Interviewer: The target is a ribbon-helix-helix domain-containing protein from Azospirillum thermophilum: MARTSGGKEGPLLVCRNVKVSGRRTSLRMEPYIWESLKEICEREGMTLNEICTQIDQRKGEANLTASIRVFIVSYYRTAIGVRGFSENGPSSILRKAMDDAVPLDD

The starting binder is a nanobody, numbered sequentially along its chain: QVQLVESGGGLVQAGDSLRLSCAASGRTSSIFVMAWFRQAPGKEREFVAAIFSLNGRTYYADSVRGRFTISKDNAKNTVNLRMNSLKSEDTAIYYCAADTSGLLNSADDPDEYNYWGQGTQVTVSS

Predicted complex (target, then binder):
């Protein structure tokens, strides 16, 4: 993906049109979020429209993109919870997570 | 690169069964989903069935649900379409397709697939 831009606009968001519960809509989310959703879709054998529809049907009044982000976090926490954390120490995990999610500005 | 080769087409009678195969070669580990589409003369290419590589989940067009079965042989990198109770409306060129991008909006949109076979003819006479 393109590198994030500096300034007031924040990281570049990637826009992708989807069909959610029969309605067309646009989702704008960070590339890392799209990559995470891609991995989940691949593992679960789901299409983007299908997973977004399932999240939308369960989100209640919440914003759909916010619900997707929470879902992704929940998915990976569930995977970790079964097996626990790796043998890497806490500062290794923190550093990696910061680098992946909050890249330094160019 | 991925190459797809279909086989198993032919002429059959209405009510018969037929099995199509699609052999994948090349960088087959990058295949996320494989699908069958078909195109009758004068019509647009239409979705038939898809199967996801990792967990084997399947999708079917309403017109073939209950009659056709898609399956995957991971050892041979082949996808099969077993077609039962064939009708004259099933007459078409059947195409194998694959996606290596890993994120489909929907399984039934031919524009989502980046690799295609050359097709195999299925003709169902009454």

Where do they meet?

Designer: The site spans the target's strand residues R16 to V18 and its helix-loop-helix stretch from L37 to E50. The binder's CDR1 touches E42, CDR2 covers the G45 loop and reaches E50, and CDR3 lies against R16, K38, L48 and N49. All structures and binding outcomes here are computational estimates, not measurements.

Interviewer: Taking the starting binder as the incumbent, is Y59K+N105Y bad news for predicted binding?

Designer: Neither good nor bad, so the incumbent stays. Lysine trades Y59's hydrogen bonds to target G45 and E50 for a salt bridge with E50. Y105 gives up hydrogen bonds to target R16 and N17 but packs against R16, V18 and L48. Gains and losses may cancel.

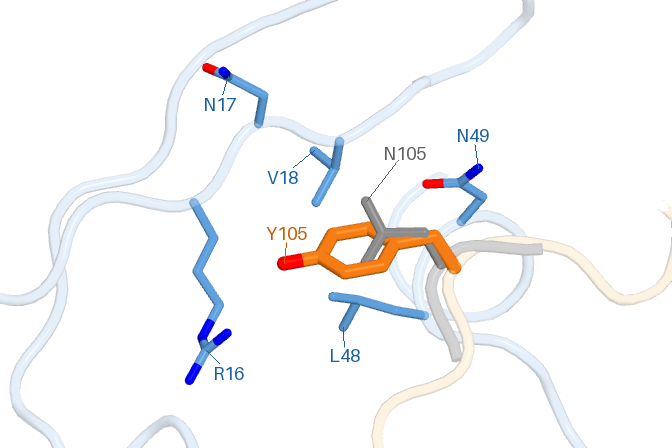
N105Y near target R16, V18 and L48, with the old side chain gray, the new one orange and target residues blue. Throughout, dashed lines are the polar contacts of just the one model drawn; a bond that most other predictions lack is treated as absent in the text.

Interviewer: Tag F32A+D111S as better, worse or a tie.

Designer: Better, by prediction, and it becomes the incumbent. In CDR1, alanine still touches target E42, as phenylalanine does, while CDR3 position 111 has no stable contact either way. The contacts don't explain the gain.

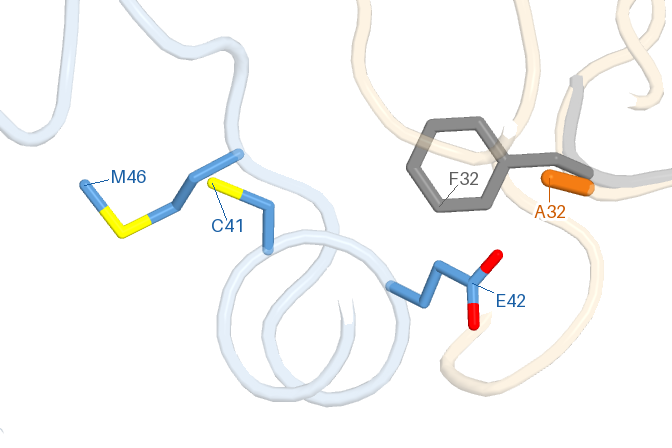
F32A near target C41, E42 and M46.

Interviewer: What would you anticipate from R57Y?

Designer: A steep predicted decline, with no reliable binding pose. The binder's R57 rests on target G45 and forms a salt bridge with E50. Neutral tyrosine cannot supply that charge pairing, which is the likely cause.

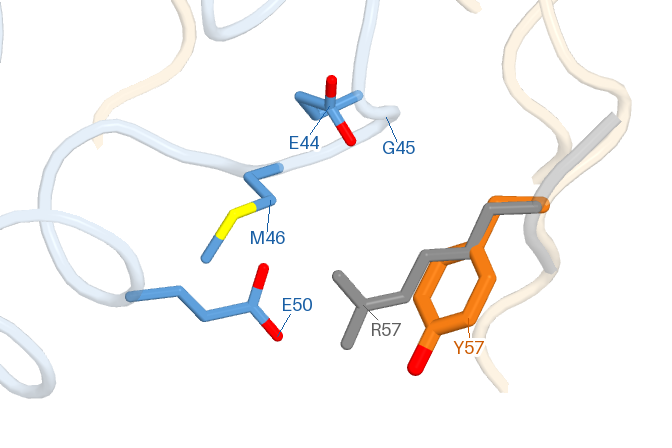
R57Y near target G45 and E50.

Interviewer: Is L104P bad news?

Designer: No, it's predicted good news, and we keep it. Both residues make a backbone hydrogen bond with target L48, and neighboring L103 actually loses its packing on target R16. Proline restricts the backbone, so it may hold CDR3 in a suitable shape.

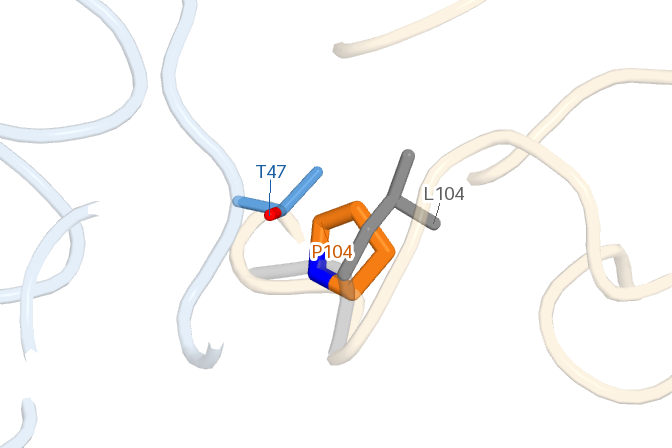
L104P beside target T47.

Interviewer: How would you tag A32F+S106D?

Designer: Worse in the model, so it is dropped. Where alanine grazes target E42, phenylalanine packs on K38 and E42. In CDR3, aspartate turns serine's faint contact with target T47 and N49 into a hydrogen bond to N49. These added contacts leave the decline unexplained.

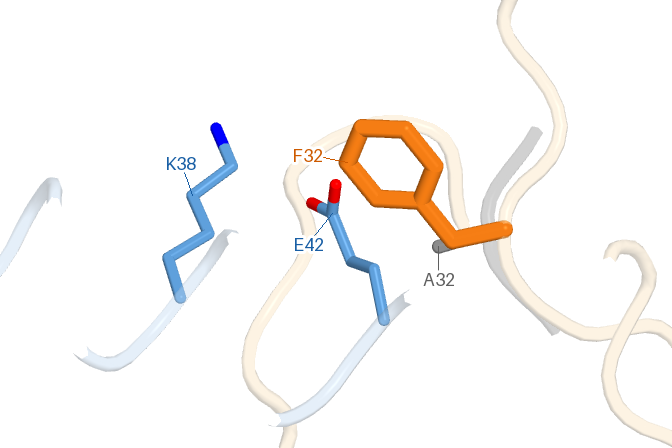
A32F near target K38 and E42.

Interviewer: What do you expect from A32F+Y59L?

Designer: A predicted improvement, and a new incumbent. This time F32 packs on target C41 and E42. Leucine loses tyrosine's hydrogen bonds to target G45 and E50, but the binder's R57 gains one to the G45 backbone. S101 also loses its bond to target K38. The rearrangement may suit the site, though neither replacement can take sole credit.

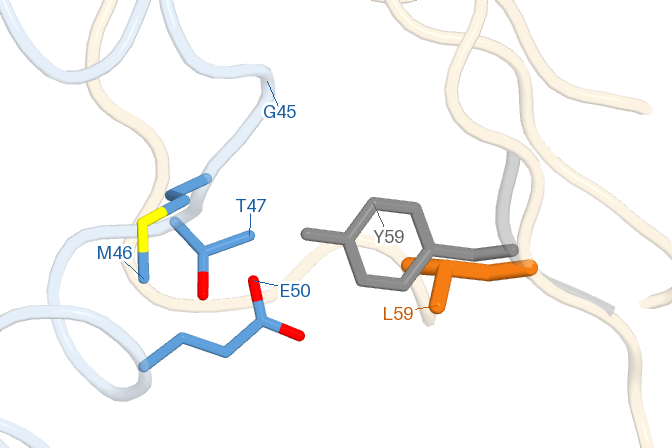
Y59L near target G45, T47 and E50.

Interviewer: Is S53G+L54Q+D99N+S106D bad news?

Designer: No, the prediction improves, and all four carry forward. Positions 53 and 99 make no lasting target contact. Q54 keeps leucine's packing on target E42 but loses R43, D106 hydrogen-bonds to N49, and L103 gains packing on T47. Since S106D also appears in a losing mutant, its own contribution is uncertain.

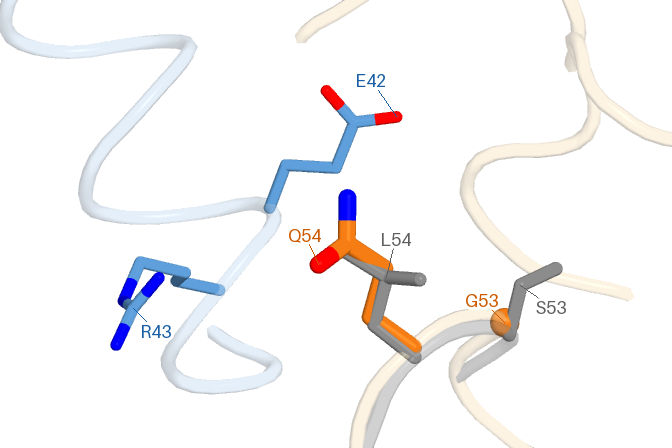
L54Q+S53G near target E42 and R43.

Interviewer: Better, worse or a tie for P104V+N105L?

Designer: Far worse by prediction, with no convincing pose. N105 hydrogen-bonds to target R16 and N17, and through its backbone to T47 and N49. Leucine's side chain cannot hydrogen-bond, and valine removes proline's constraint. Either could matter, although the earlier tie with Y105 suggests asparagine is not indispensable.

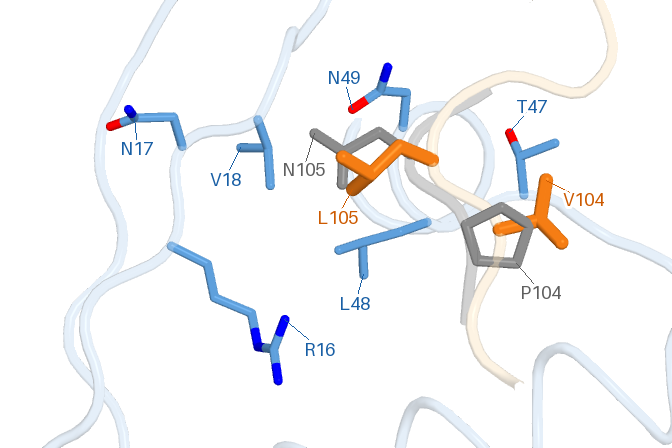
N105L+P104V near target R16, N17, L48 and N49.

Interviewer: What outcome would F52N+N55M+L103M+P104Y bring?

Designer: A large predicted decline, and the model cannot place the binder with confidence. In the incumbent, F52 covers target G45, M46 and T47, N55 bonds to the E44 backbone, L103 nestles among L37, K38, C41, T47 and L48, and P104 bonds to L48. With both loops altered, no single cause stands out.

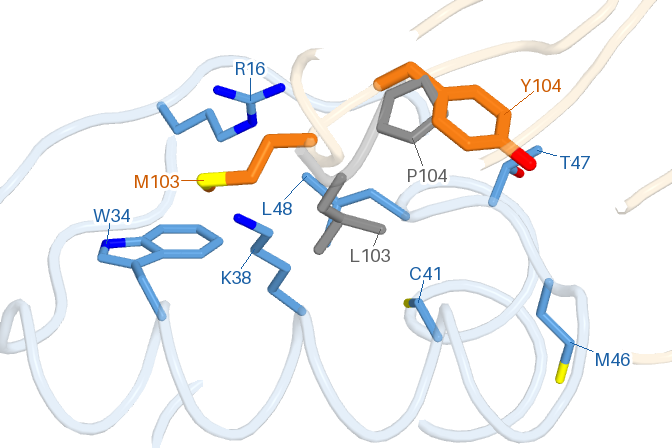
L103M+P104Y near target K38, C41, T47 and L48.

Interviewer: Is P104L alone bad news?

Designer: Yes, very bad for predicted binding. The backbone bond to target L48 survives, but L103 loses L37 and C41 while regaining R16, and F52 loses T47. This supports the idea that proline helps by positioning its neighbors.

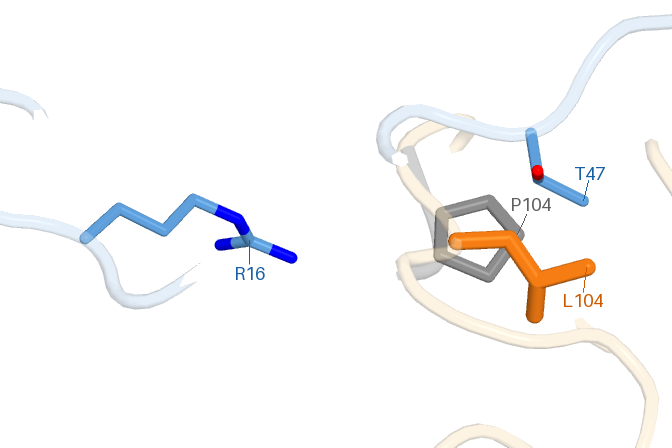
P104L near target R16 and T47.

Interviewer: Which tag fits R57Y+L103I?

Designer: Much worse in the prediction, with no dependable pose. Tyrosine removes the charge that pairs with target E50, and isoleucine branches closer to the backbone, which may fit leucine's niche poorly. R57Y fares badly alone too, so L103I cannot be judged separately.

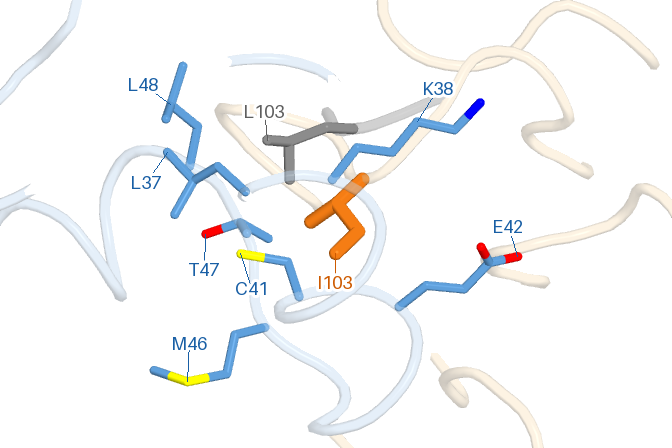
L103I, laid onto the incumbent's pose, near target L37, K38, C41 and L48.

Interviewer: What do you anticipate for P110E?

Designer: Essentially no predicted change, so the incumbent stays. Neither residue at this CDR3 position keeps contact with the target, which probably explains the tolerance. The binder's Q54 picks up target R43 without evident benefit.

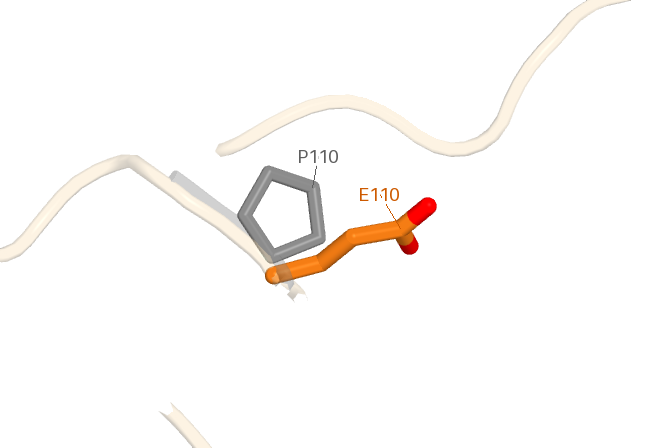
P110E, with no target residue close enough to be drawn.

Interviewer: Is F52S+N55T bad news?

Designer: Yes, predicted binding falls sharply, and no trustworthy pose emerges. Serine lacks the broad ring that covers target G45 to T47, and threonine may be too short for asparagine's bond to the E44 backbone.

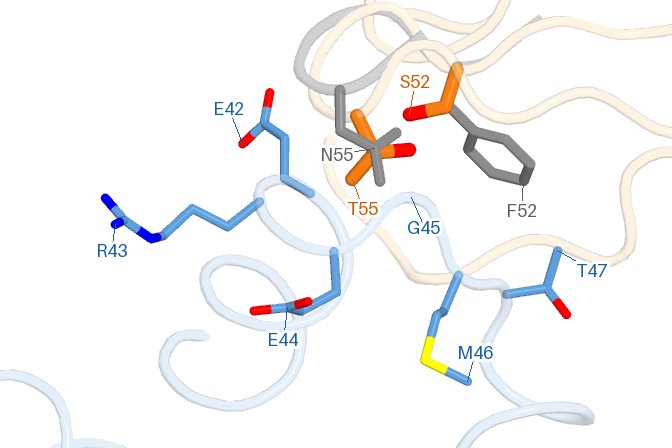
F52S+N55T, laid onto the incumbent's pose, near target E44, G45, M46 and T47.

Interviewer: Your tag for F52N+G102S?

Designer: Far worse, the model says, again without a credible pose. Polar asparagine replaces the ring over the target's G45 loop. G102 only brushes target K38, but serine could restrict the CDR3 backbone. Losing F52 is a recurring suspect, though it is never isolated.

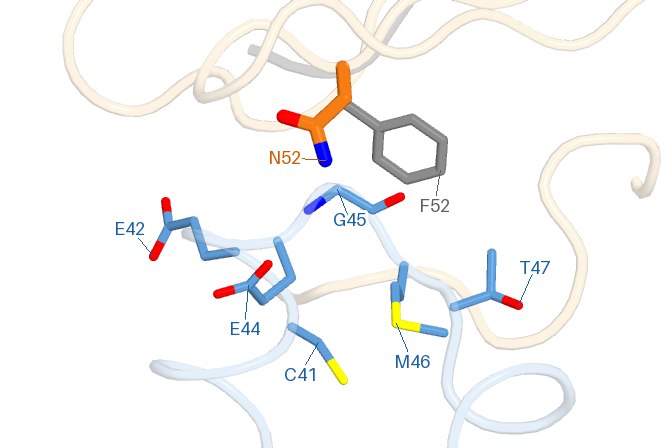
F52N, laid onto the incumbent's pose, near target G45, M46 and T47.

Interviewer: What would F32I do?

Designer: Bring a large predicted decline. Isoleucine keeps target E42 but loses C41, and the binder's L103 loses T47. Alanine serves here in earlier incumbents, so size alone is an unlikely explanation. Isoleucine's branched shape may fit poorly in this design.

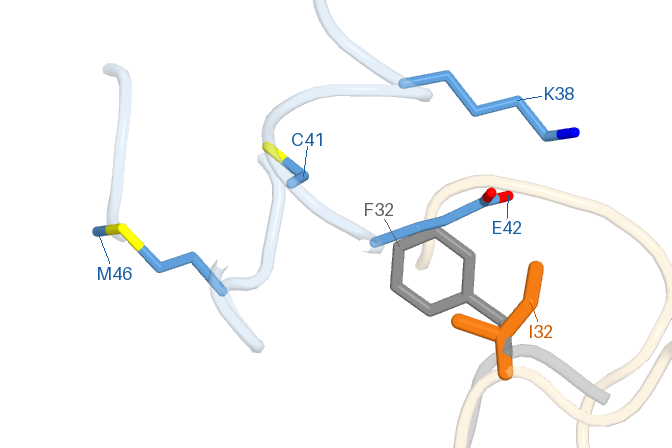
F32I near target C41 and E42.

Interviewer: Is Q54I+L103T+P104I+D106S bad news?

Designer: Yes, it is predicted to be much worse. I54 shifts from target E42 to R43. T103 hydrogen-bonds to the K38 backbone but loses leucine's contacts with R16, L37, C41 and T47. I104 adds packing on T47, while S106 gives up the bond to N49. Poorer filling of leucine's niche and the missing proline are both plausible causes.

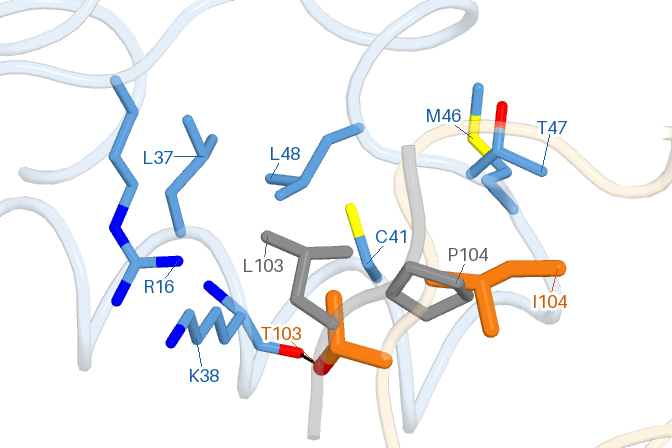
L103T+P104I near target L37, K38, C41 and T47.

Interviewer: Better, worse or a tie for F32W+F52V+N105R+D106S?

Designer: Far worse by prediction, with no settled pose. Tryptophan may crowd target C41 and E42, valine offers less cover for the G45 loop, arginine brings positive charge near target R16, and serine removes the aspartate that bonds to N49. Their effects cannot be separated.

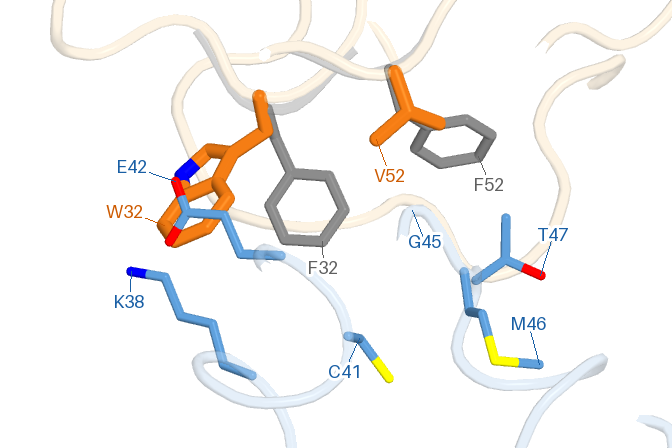
F32W+F52V, laid onto the incumbent's pose, near target C41, E42, G45 and M46.

Interviewer: Which design comes out best?

Designer: The incumbent, carrying S53G+L54Q+Y59L+D99N+L104P+S106D+D111S, with F32 restored: QVQLVESGGGLVQAGDSLRLSCAASGRTSSIFVMAWFRQAPGKEREFVAAIFGQNGRTLYADSVRGRFTISKDNAKNTVNLRMNSLKSEDTAIYYCAANTSGLPNDADDPSEYNYWGQGTQVTVSS

Its predicted binding is far better than the starting binder's, and the modelled interface is moderately confident.

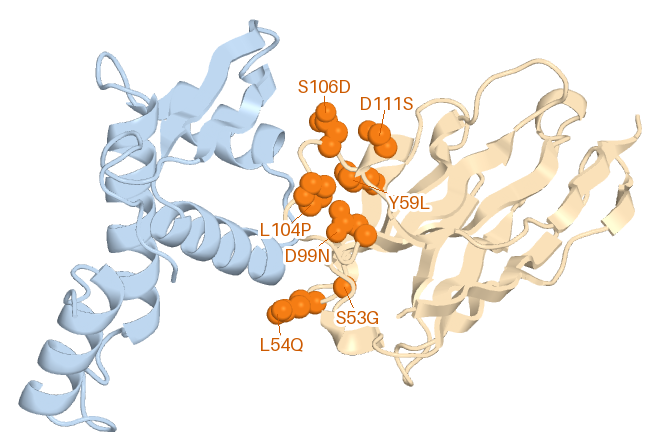
The final complex, with the target pale blue, the binder pale orange and side chains that differ from the start as orange spheres.

Interviewer: What does this target want from a binder?

Designer: The predictions favor a positive R57 facing target E50, a constraining P104 against target L48 and, in this design, F32 on target C41 and E42. Single replacements support those three. Less directly, they favor an aromatic F52 over the target's G45 loop, a hydrophobic L103 among target L37, K38 and C41, and hydrogen-bonding side chains at binder positions 55, 105 and 106 for target E44, R16 and N49.

They argue against tyrosine at 57, leucine at 104 and isoleucine at 32, and more tentatively against shrinking F52 or replacing L103. Extra contacts alone do not ensure better predicted binding.